Side-chain replacements at a nanobody interface with a HindI-like C-terminal domain

The surface covered by the nanobody is mostly helical, with acidic and basic side chains surrounding a small hydrophobic patch of valines and a tyrosine. It belongs to a bacterial target, the type I restriction enzyme HindI endonuclease subunit-like C-terminal domain-containing protein. All structures and effects described here are computed, with each outcome drawn from a comparison of modelled interfaces and none from measurement.

Target sequence: MTFKKTEKEIIKAIVKYDEDAQKMGLSTYEYAFYTAVANNESAKELMGKDKLRELAVVLTETIRKNASIDWTIKENVRAKMKVAVKRLLRKYGYPPDMQLLATETVLKQAEKIAEEIVNND

Starting nanobody (VHH) sequence: QVQLQESGGGSVQPGGSLTLSCAASGYAEGAVAMGWFRQAPGKENEGVAAITAFVGDTTYADSVKGRFTISRDNAKDTVYLRMNSLKPEDTAIYYCASLRRFRLDSSDVLYWGQGTQVTVSS

Computed backbone of the complex, before any changes:
Amino acid sequence: MTFKKTEKEIIKAIVKYDEDAQKMGLSTYEYAFYTAVANNESAKELMGKDKLRELAVVLTETIRKNASIDWTIKENVRAKMKVAVKRLLRKYGYPPDMQLLATETVLKQAEKIAEEIVNND
Amino acid sequence: QVQLQESGGGSVQPGGSLTLSCAASGYAEGAVAMGWFRQAPGKENEGVAAITAFVGDTTYADSVKGRFTISRDNAKDTVYLRMNSLKPEDTAIYYCASLRRFRLDSSDVLYWGQGTQVTVSS
């Protein structure tokens, strides 16, 4: 049996997410990457909110520059994206023991919004 | 309030070099990068280069890649644009800007400087 949310609950969650992005001064895409990298207590303590915010903005642009319509299915394009994300996490001083997990989380987030990132902005 | 003050503009011959400076005062809430835009006579404003606040990552317009270098000095709150191999097409008013995103789009500019003229002619 699958869990279902009412339309009202879904709309309320979407509005809340957009409000949180605006409070950070981020687009919804940037905020999605922010939550992907900031959902790590040691990263929050080591880097702080503002540095993680800059990282999210730079990740968004890097993914857009490296994305193509078929990047999620072409192994060599996906591998180049993974290398680019890993390099950014390292450059920003992201906790080394969490870099692989954060890279995969960022890539998953990018896959969820892939067509919007490629076609918008 | 944020104030951005450019300097270093002037006239040079083709192939010459100039370095522009942008001194920033005040805190630009929401800014993630500082950058340079330019407007040539009869053309639209275009982004030139940008640099991020924390790690100094850079991006450049294709037209200036390999010739221009953006850098910063955090102790002086100053951003620089070193322009080498200048061409007549680089003639423009150059504006320092603070940016809310890391990309060369004028819609992301939070604060503009007053501009400094660069003229490249023989």

Residues are numbered sequentially along each chain, without an antibody numbering scheme. Each variant carries one or two replacements in the nanobody and is compared with the parent sequence, meaning the best design up to that point.

In the starting model, all three of the nanobody's binding loops meet the target. CDR1 lies against target Arg53 and Val57. CDR2 forms hydrogen bonds to target Glu54 and rests on Asp50, Lys51, Lys91 and Tyr92, while CDR3 reaches target Glu30 and Val58.

The variant F54Y+R103S is predicted to bind more weakly than the starting sequence. Binder Phe54, in CDR2, rests against target Asp50, Lys51 and Glu54, and tyrosine adds a hydroxyl to that ring. In CDR3, serine removes a positive charge that lies near target Arg64. The model cannot place the variant reliably, so its contacts are unknown and the loss cannot be assigned to either replacement.

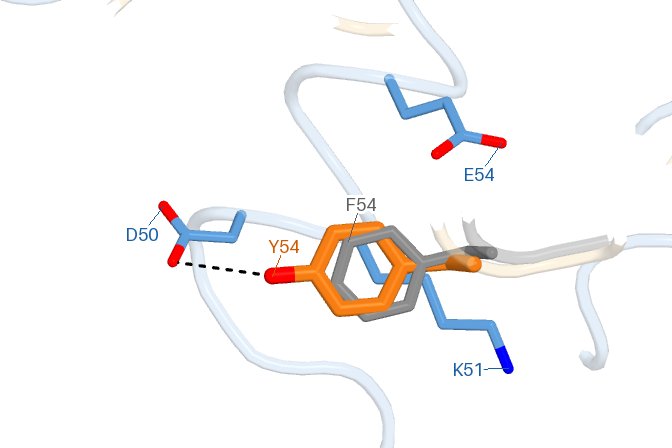
F54Y beside target Asp50, Lys51 and Glu54, with the old side chain in gray, the new one in orange and target residues in blue. Throughout, dashed lines are the polar contacts of just the one model drawn; the description keeps to bonds found in a majority of the models.

A53E is predicted to destabilize the complex severely. Binder Ala53, in CDR2, hydrogen-bonds through its backbone to target Glu54, and the variant has no dependable binding geometry. A plausible reading is that the new carboxylate would sit too near the target's own, where the two negative charges would repel.

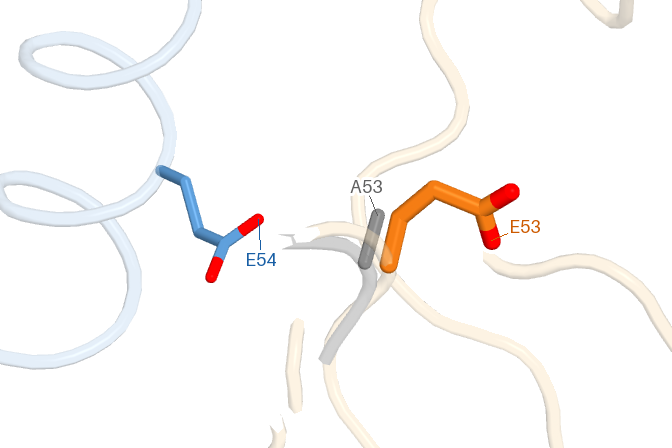
A53E near target Glu54, with the variant laid onto the earlier design's pose.

G30H is predicted to boost binding. Glycine at this CDR1 position offers only a backbone hydrogen bond to target Arg53. Histidine keeps that bond, lies against target Met24, Gly25 and Arg53, and forms a hydrogen bond to the backbone of Lys23. The ring appears to occupy surface that glycine leaves uncovered, and this variant becomes the parent sequence.

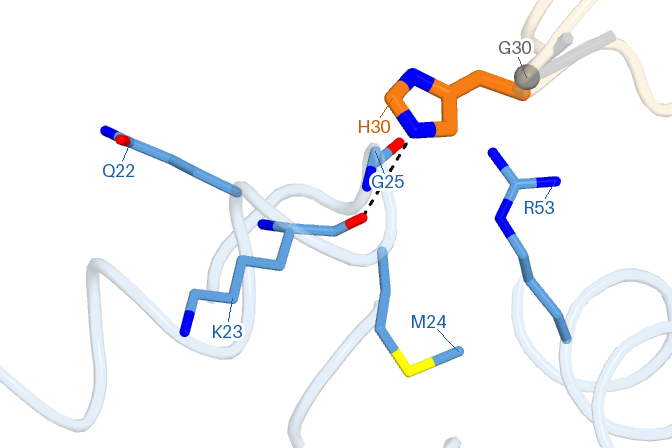
G30H with target Gln22, Lys23, Met24, Gly25 and Arg53.

F54Y+V55N comes out far behind in the prediction. Binder Val55 sits against target Lys91 and Tyr92 in the starting model, and asparagine puts a polar amide in place of that hydrophobic contact. No trustworthy arrangement of the complex emerges. Tyrosine at binder position 54 has now appeared in two unfavorable variants, which casts suspicion on it without isolating its effect.

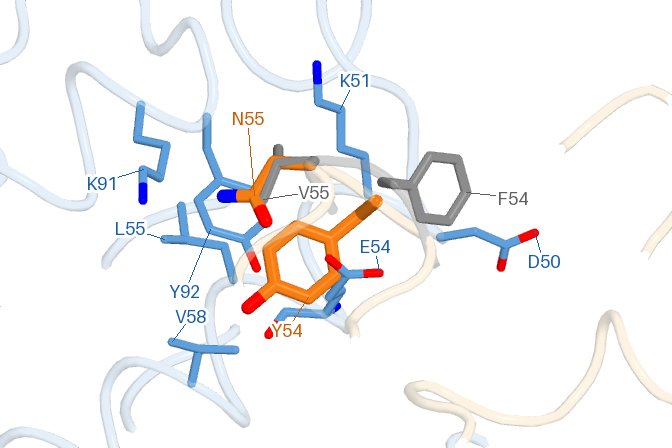
F54Y+V55N laid onto the earlier design's pose, with target Asp50, Lys51, Glu54, Leu55, Val58, Lys91 and Tyr92.

On its own, R101L is predicted to diminish binding sharply. Binder Arg101, in CDR3, forms a salt bridge with target Glu30 and leans on Val57, whereas leucine only grazes them. The likely explanation is that this site calls for both the reach and the positive charge of arginine, and a shorter hydrocarbon supplies neither.

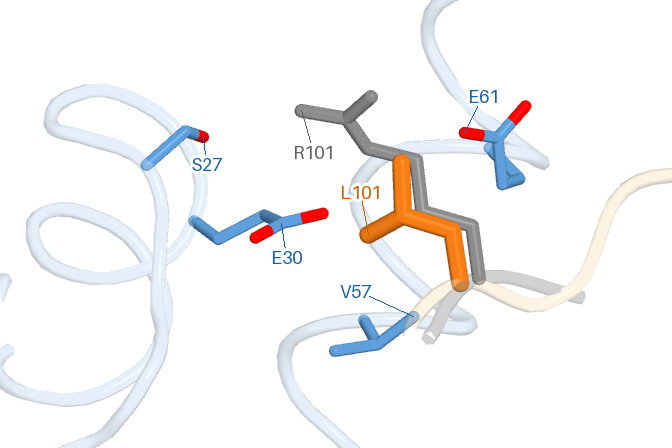
R101L with target Ser27, Glu30, Val57 and Glu61.

With A53I+R100N, the nanobody is predicted to bind more tightly. Binder Ile53 retains the backbone hydrogen bond to target Glu54, and Asn100 in CDR3 is as marginal a contact as the arginine it replaces. The visible change is at neighboring binder Arg101, which leaves target Val57, settles against Glu30 and gains a hydrogen bond to the backbone of Gly25. Removing a positive charge near target Arg53 may help, but the two contributions cannot be separated. Both replacements enter the parent sequence.

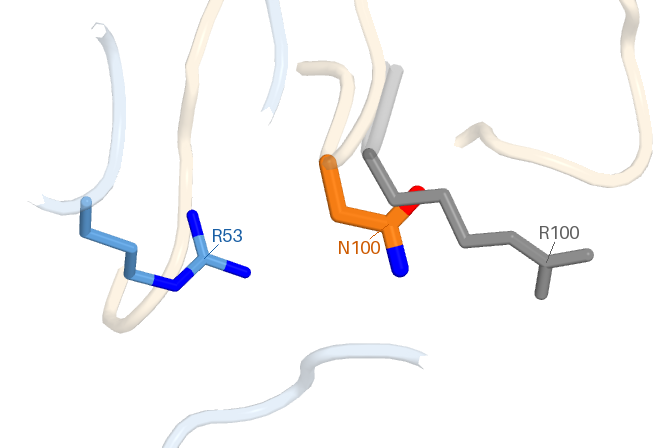
R100N beside target Arg53.

V32N+F102R is predicted to destabilize the complex greatly. In the parent sequence, binder Val32 of CDR1 lies on target Glu54 and Val57, and Phe102 of CDR3 covers target Val58. The variant cannot be positioned with confidence. Both replacements bring polar groups to the target's valines, which offer no side-chain hydrogen bonds in return, so either could account for the loss.

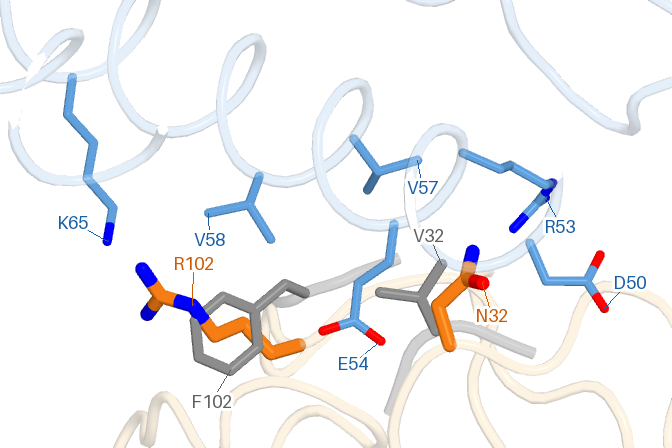
V32N+F102R laid onto the earlier design's pose, with target Asp50, Arg53, Glu54, Val57, Val58 and Lys65.

V32P comes out behind in the prediction. Proline still contacts target Glu54 and Val57, but binder His30 loses its hold on target Lys23, Met24 and Gly25 and bonds to Asp50 instead. Binder Asn100 gains hydrogen bonds to target Arg53 and the Gly25 backbone, evidently without making up the difference. The constrained proline backbone may reshape CDR1 and draw the histidine from its site.

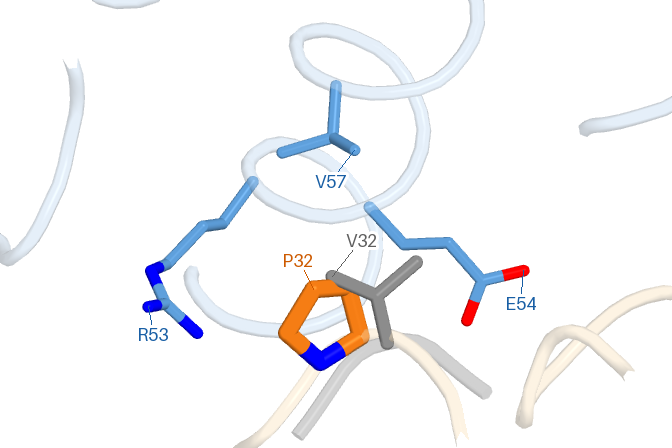
V32P with target Arg53, Glu54 and Val57.

H30Y+F102M leaves predicted binding essentially unchanged. Binder Tyr30 bonds to the backbone of target Lys23 and lies along Lys23, Met24 and Gly25, although it gives up Arg53. Binder Met102 trades the contact with target Val58 for a backbone hydrogen bond to Glu61. Elsewhere, binder Arg101 loses its bond to target Gly25, and Arg103 loses a salt bridge that it makes with target Glu61 in the parent sequence. The pair seems tolerated, possibly through offsetting effects, and is not retained.

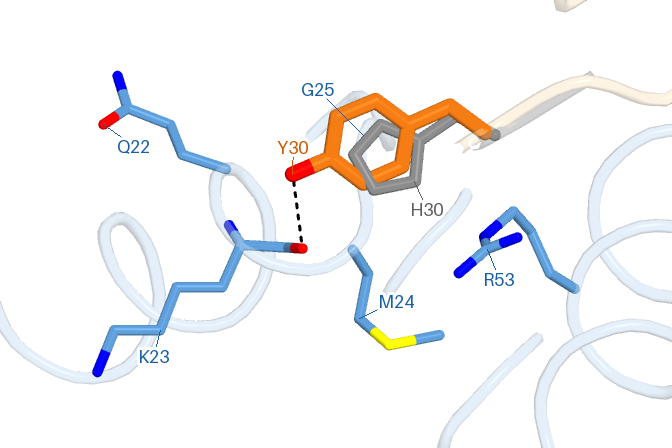
H30Y with target Gln22, Lys23, Met24, Gly25 and Arg53.

For D57H+N100Y, the prediction is much weaker binding. Binder Asp57, in CDR2, forms a salt bridge with target Lys91; histidine reduces this to a hydrogen bond while reaching target Val58. Binder Tyr100 hardly meets the target despite its size. New hydrogen bonds link binder His30 to the target Met24 backbone and binder Thr59 to target Lys65, but binder Val32 loses target Glu54 and Arg103 loses its salt bridge to Glu61. These scattered changes do not single out either replacement.

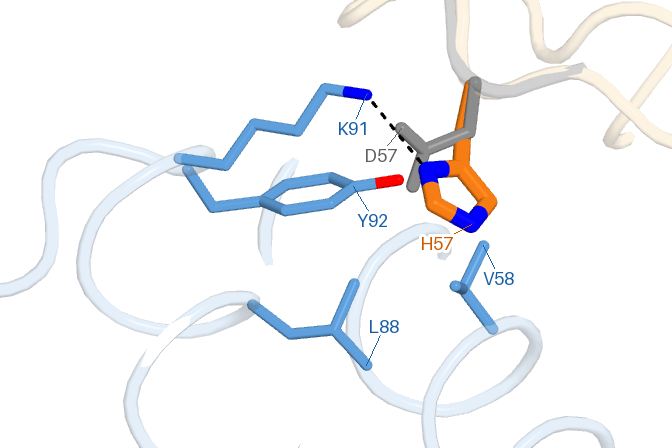
D57H with target Val58, Leu88, Lys91 and Tyr92, with the old binder laid onto the new pose.

S107R makes no appreciable difference to predicted binding. Neither serine nor arginine at this CDR3 position keeps a steady contact with the target, so the added charge presumably has no partner to act on. The parent sequence keeps serine.

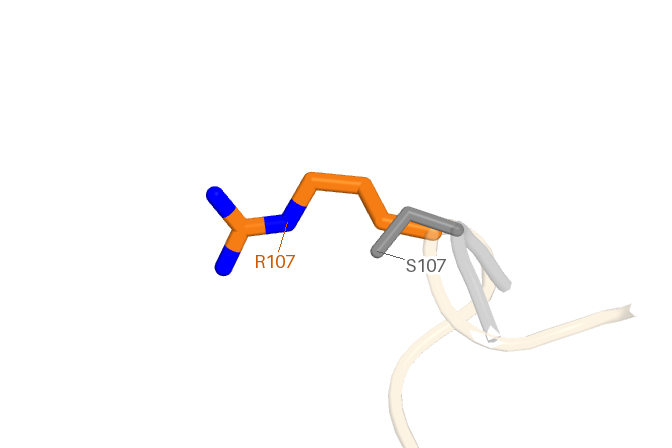
S107R, with no target residue close enough to be drawn.

D57A+R101W is predicted to diminish binding drastically. The replacements remove the acid that pairs with target Lys91 and the base that pairs with target Glu30, and the model finds no reliable placement for the variant. Since leucine at binder position 101 is highly unfavorable by itself, losing the arginine could be sufficient, although the alanine may contribute.

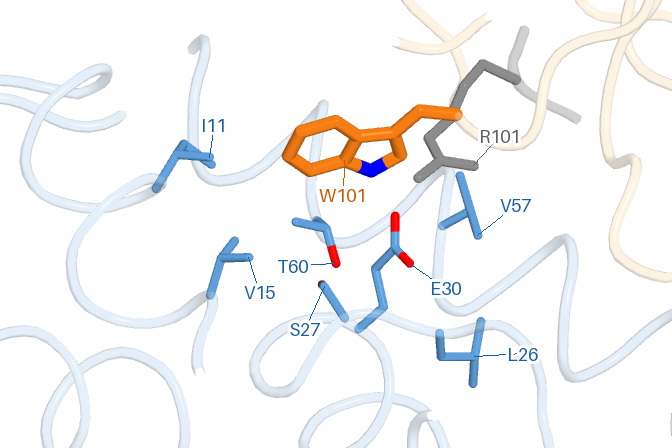
R101W with target Ile11, Val15, Leu26, Ser27, Glu30, Val57 and Thr60.

N100Y+R103N falls far behind the parent sequence in the prediction. Binder Tyr100 again only brushes the target, and Asn103 makes no lasting contact where arginine pairs with target Glu61. That pairing may be worth more than relief from the like charge of target Arg64. However, both variants containing Tyr100 do badly and lose the contact between binder Val32 and target Glu54, so the tyrosine is also suspect.

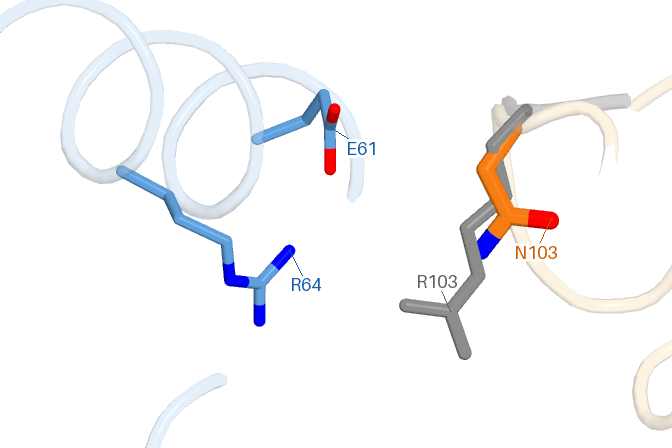
R103N with target Glu61 and Arg64.

Predicted binding stays about the same with Y27H. Binder Tyr27, in CDR1, forms a hydrogen bond to target Asp50, while histidine has no persistent contact. The bond therefore seems to add little, as is common when water can readily take the place of a polar partner. The replacement is not carried forward.

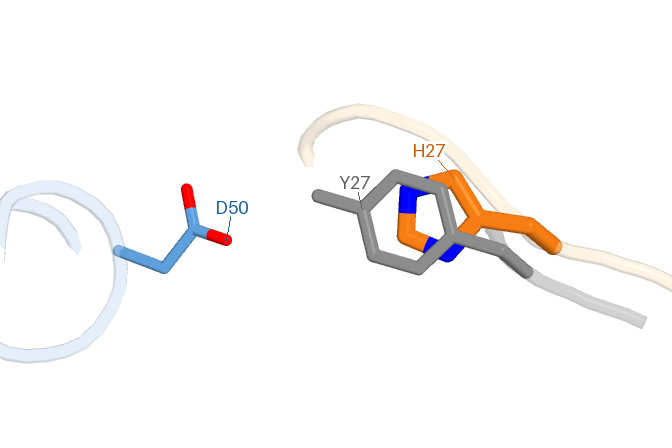
Y27H beside target Asp50.

F54L+R101Y is predicted to destabilize the complex. Binder Leu54 preserves the backbone bond to target Glu54 and the contacts with Asp50 and Glu54, but loses Lys51, which binder Val55 now touches. Binder Tyr101 lies against target Glu30 without the salt bridge or the bond to Gly25. In CDR1, His30 shifts its hydrogen bond from target Lys23 to Met24 and no longer rests on Arg53, and Val32 loses target Glu54. The result fits a preference for arginine at binder position 101, though the leucine may share the cost.

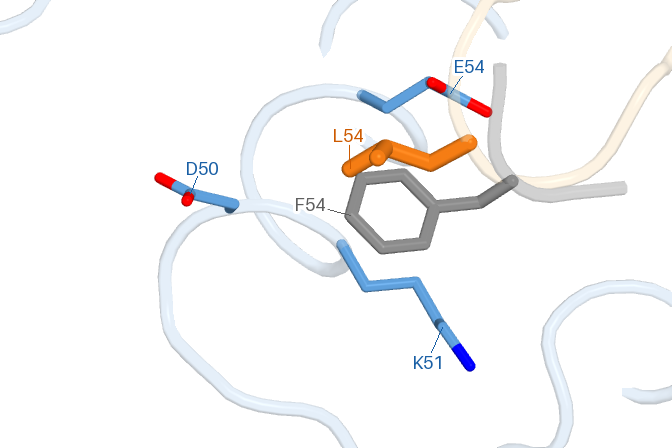
F54L with target Asp50, Lys51 and Glu54.

D57L+D105R is predicted to stabilize the complex. Binder Leu57 gives up the salt bridge to target Lys91 but nestles among Val58, Lys91 and Tyr92, where the valine, the aromatic ring and the lysine's hydrocarbon stem suit a nonpolar side chain. In CDR3, Asp105 has no regular partner, whereas Arg105 forms a salt bridge with Asp121 at the target's C-terminus. Either new interaction could explain the gain, and both replacements join the parent sequence.

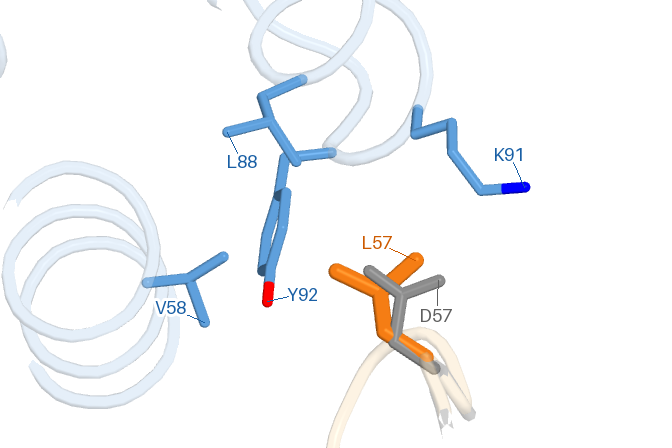
D57L with target Val58, Leu88, Lys91 and Tyr92.

With V32L, the nanobody is predicted to bind more weakly. Leucine contacts target Glu54 and Val57 just as valine does, while binder His30 stops resting on target Arg53 and gains a hydrogen bond to the Met24 backbone. The contacts explain this loss only in part. As with proline, a change of shape at binder position 32 seems to disturb the nearby histidine, and valine is retained.

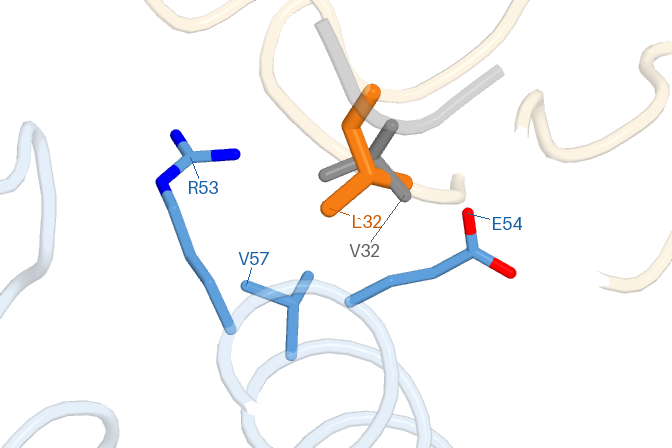
V32L with target Arg53, Glu54 and Val57.

The best design overall carries G30H+A53I+D57L+R100N+D105R. It comes out far ahead of the starting nanobody in the prediction, and its interface is modelled with confidence.

Final sequence: QVQLQESGGGSVQPGGSLTLSCAASGYAEHAVAMGWFRQAPGKENEGVAAITIFVGLTTYADSVKGRFTISRDNAKDTVYLRMNSLKPEDTAIYYCASLNRFRLRSSDVLYWGQGTQVTVSS

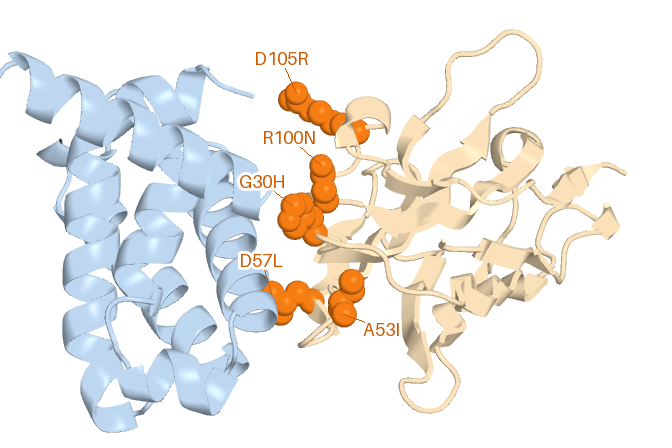
The whole final complex, with the target in pale blue, the binder in pale orange and the side chains that differ from the start as orange spheres.

The predictions favor a binder that covers the target's hydrophobic patch with nonpolar side chains and pairs with the acids around it. The best-supported features are arginine at binder position 101, facing target Glu30; a ring with a polar group at position 30, against target Lys23 to Gly25, where histidine has the direct evidence; and valine at position 32, on target Glu54 and Val57. In CDR2, the favored design bonds to target Glu54 through Thr52 and the backbones of Ile53 and Phe54, with Val55 on target Tyr92 and Leu57 among target Val58, Lys91 and Tyr92. In CDR3, it places Phe102 on target Val58, Arg103 against Glu61 and Arg105 opposite Asp121, and has asparagine at position 100. The side-chain preferences in these last two groups rest largely on paired replacements and are less certain.

The predictions argue against an acid at binder position 53, exchanging Arg101 for an uncharged residue, and proline or leucine at position 32. More tentatively, they disfavor tyrosine at positions 54 and 100, asparagine at 32 or 55, arginine at 102, and short polar residues at 103. The replacements tried at binder positions 27 and 107 have little predicted effect.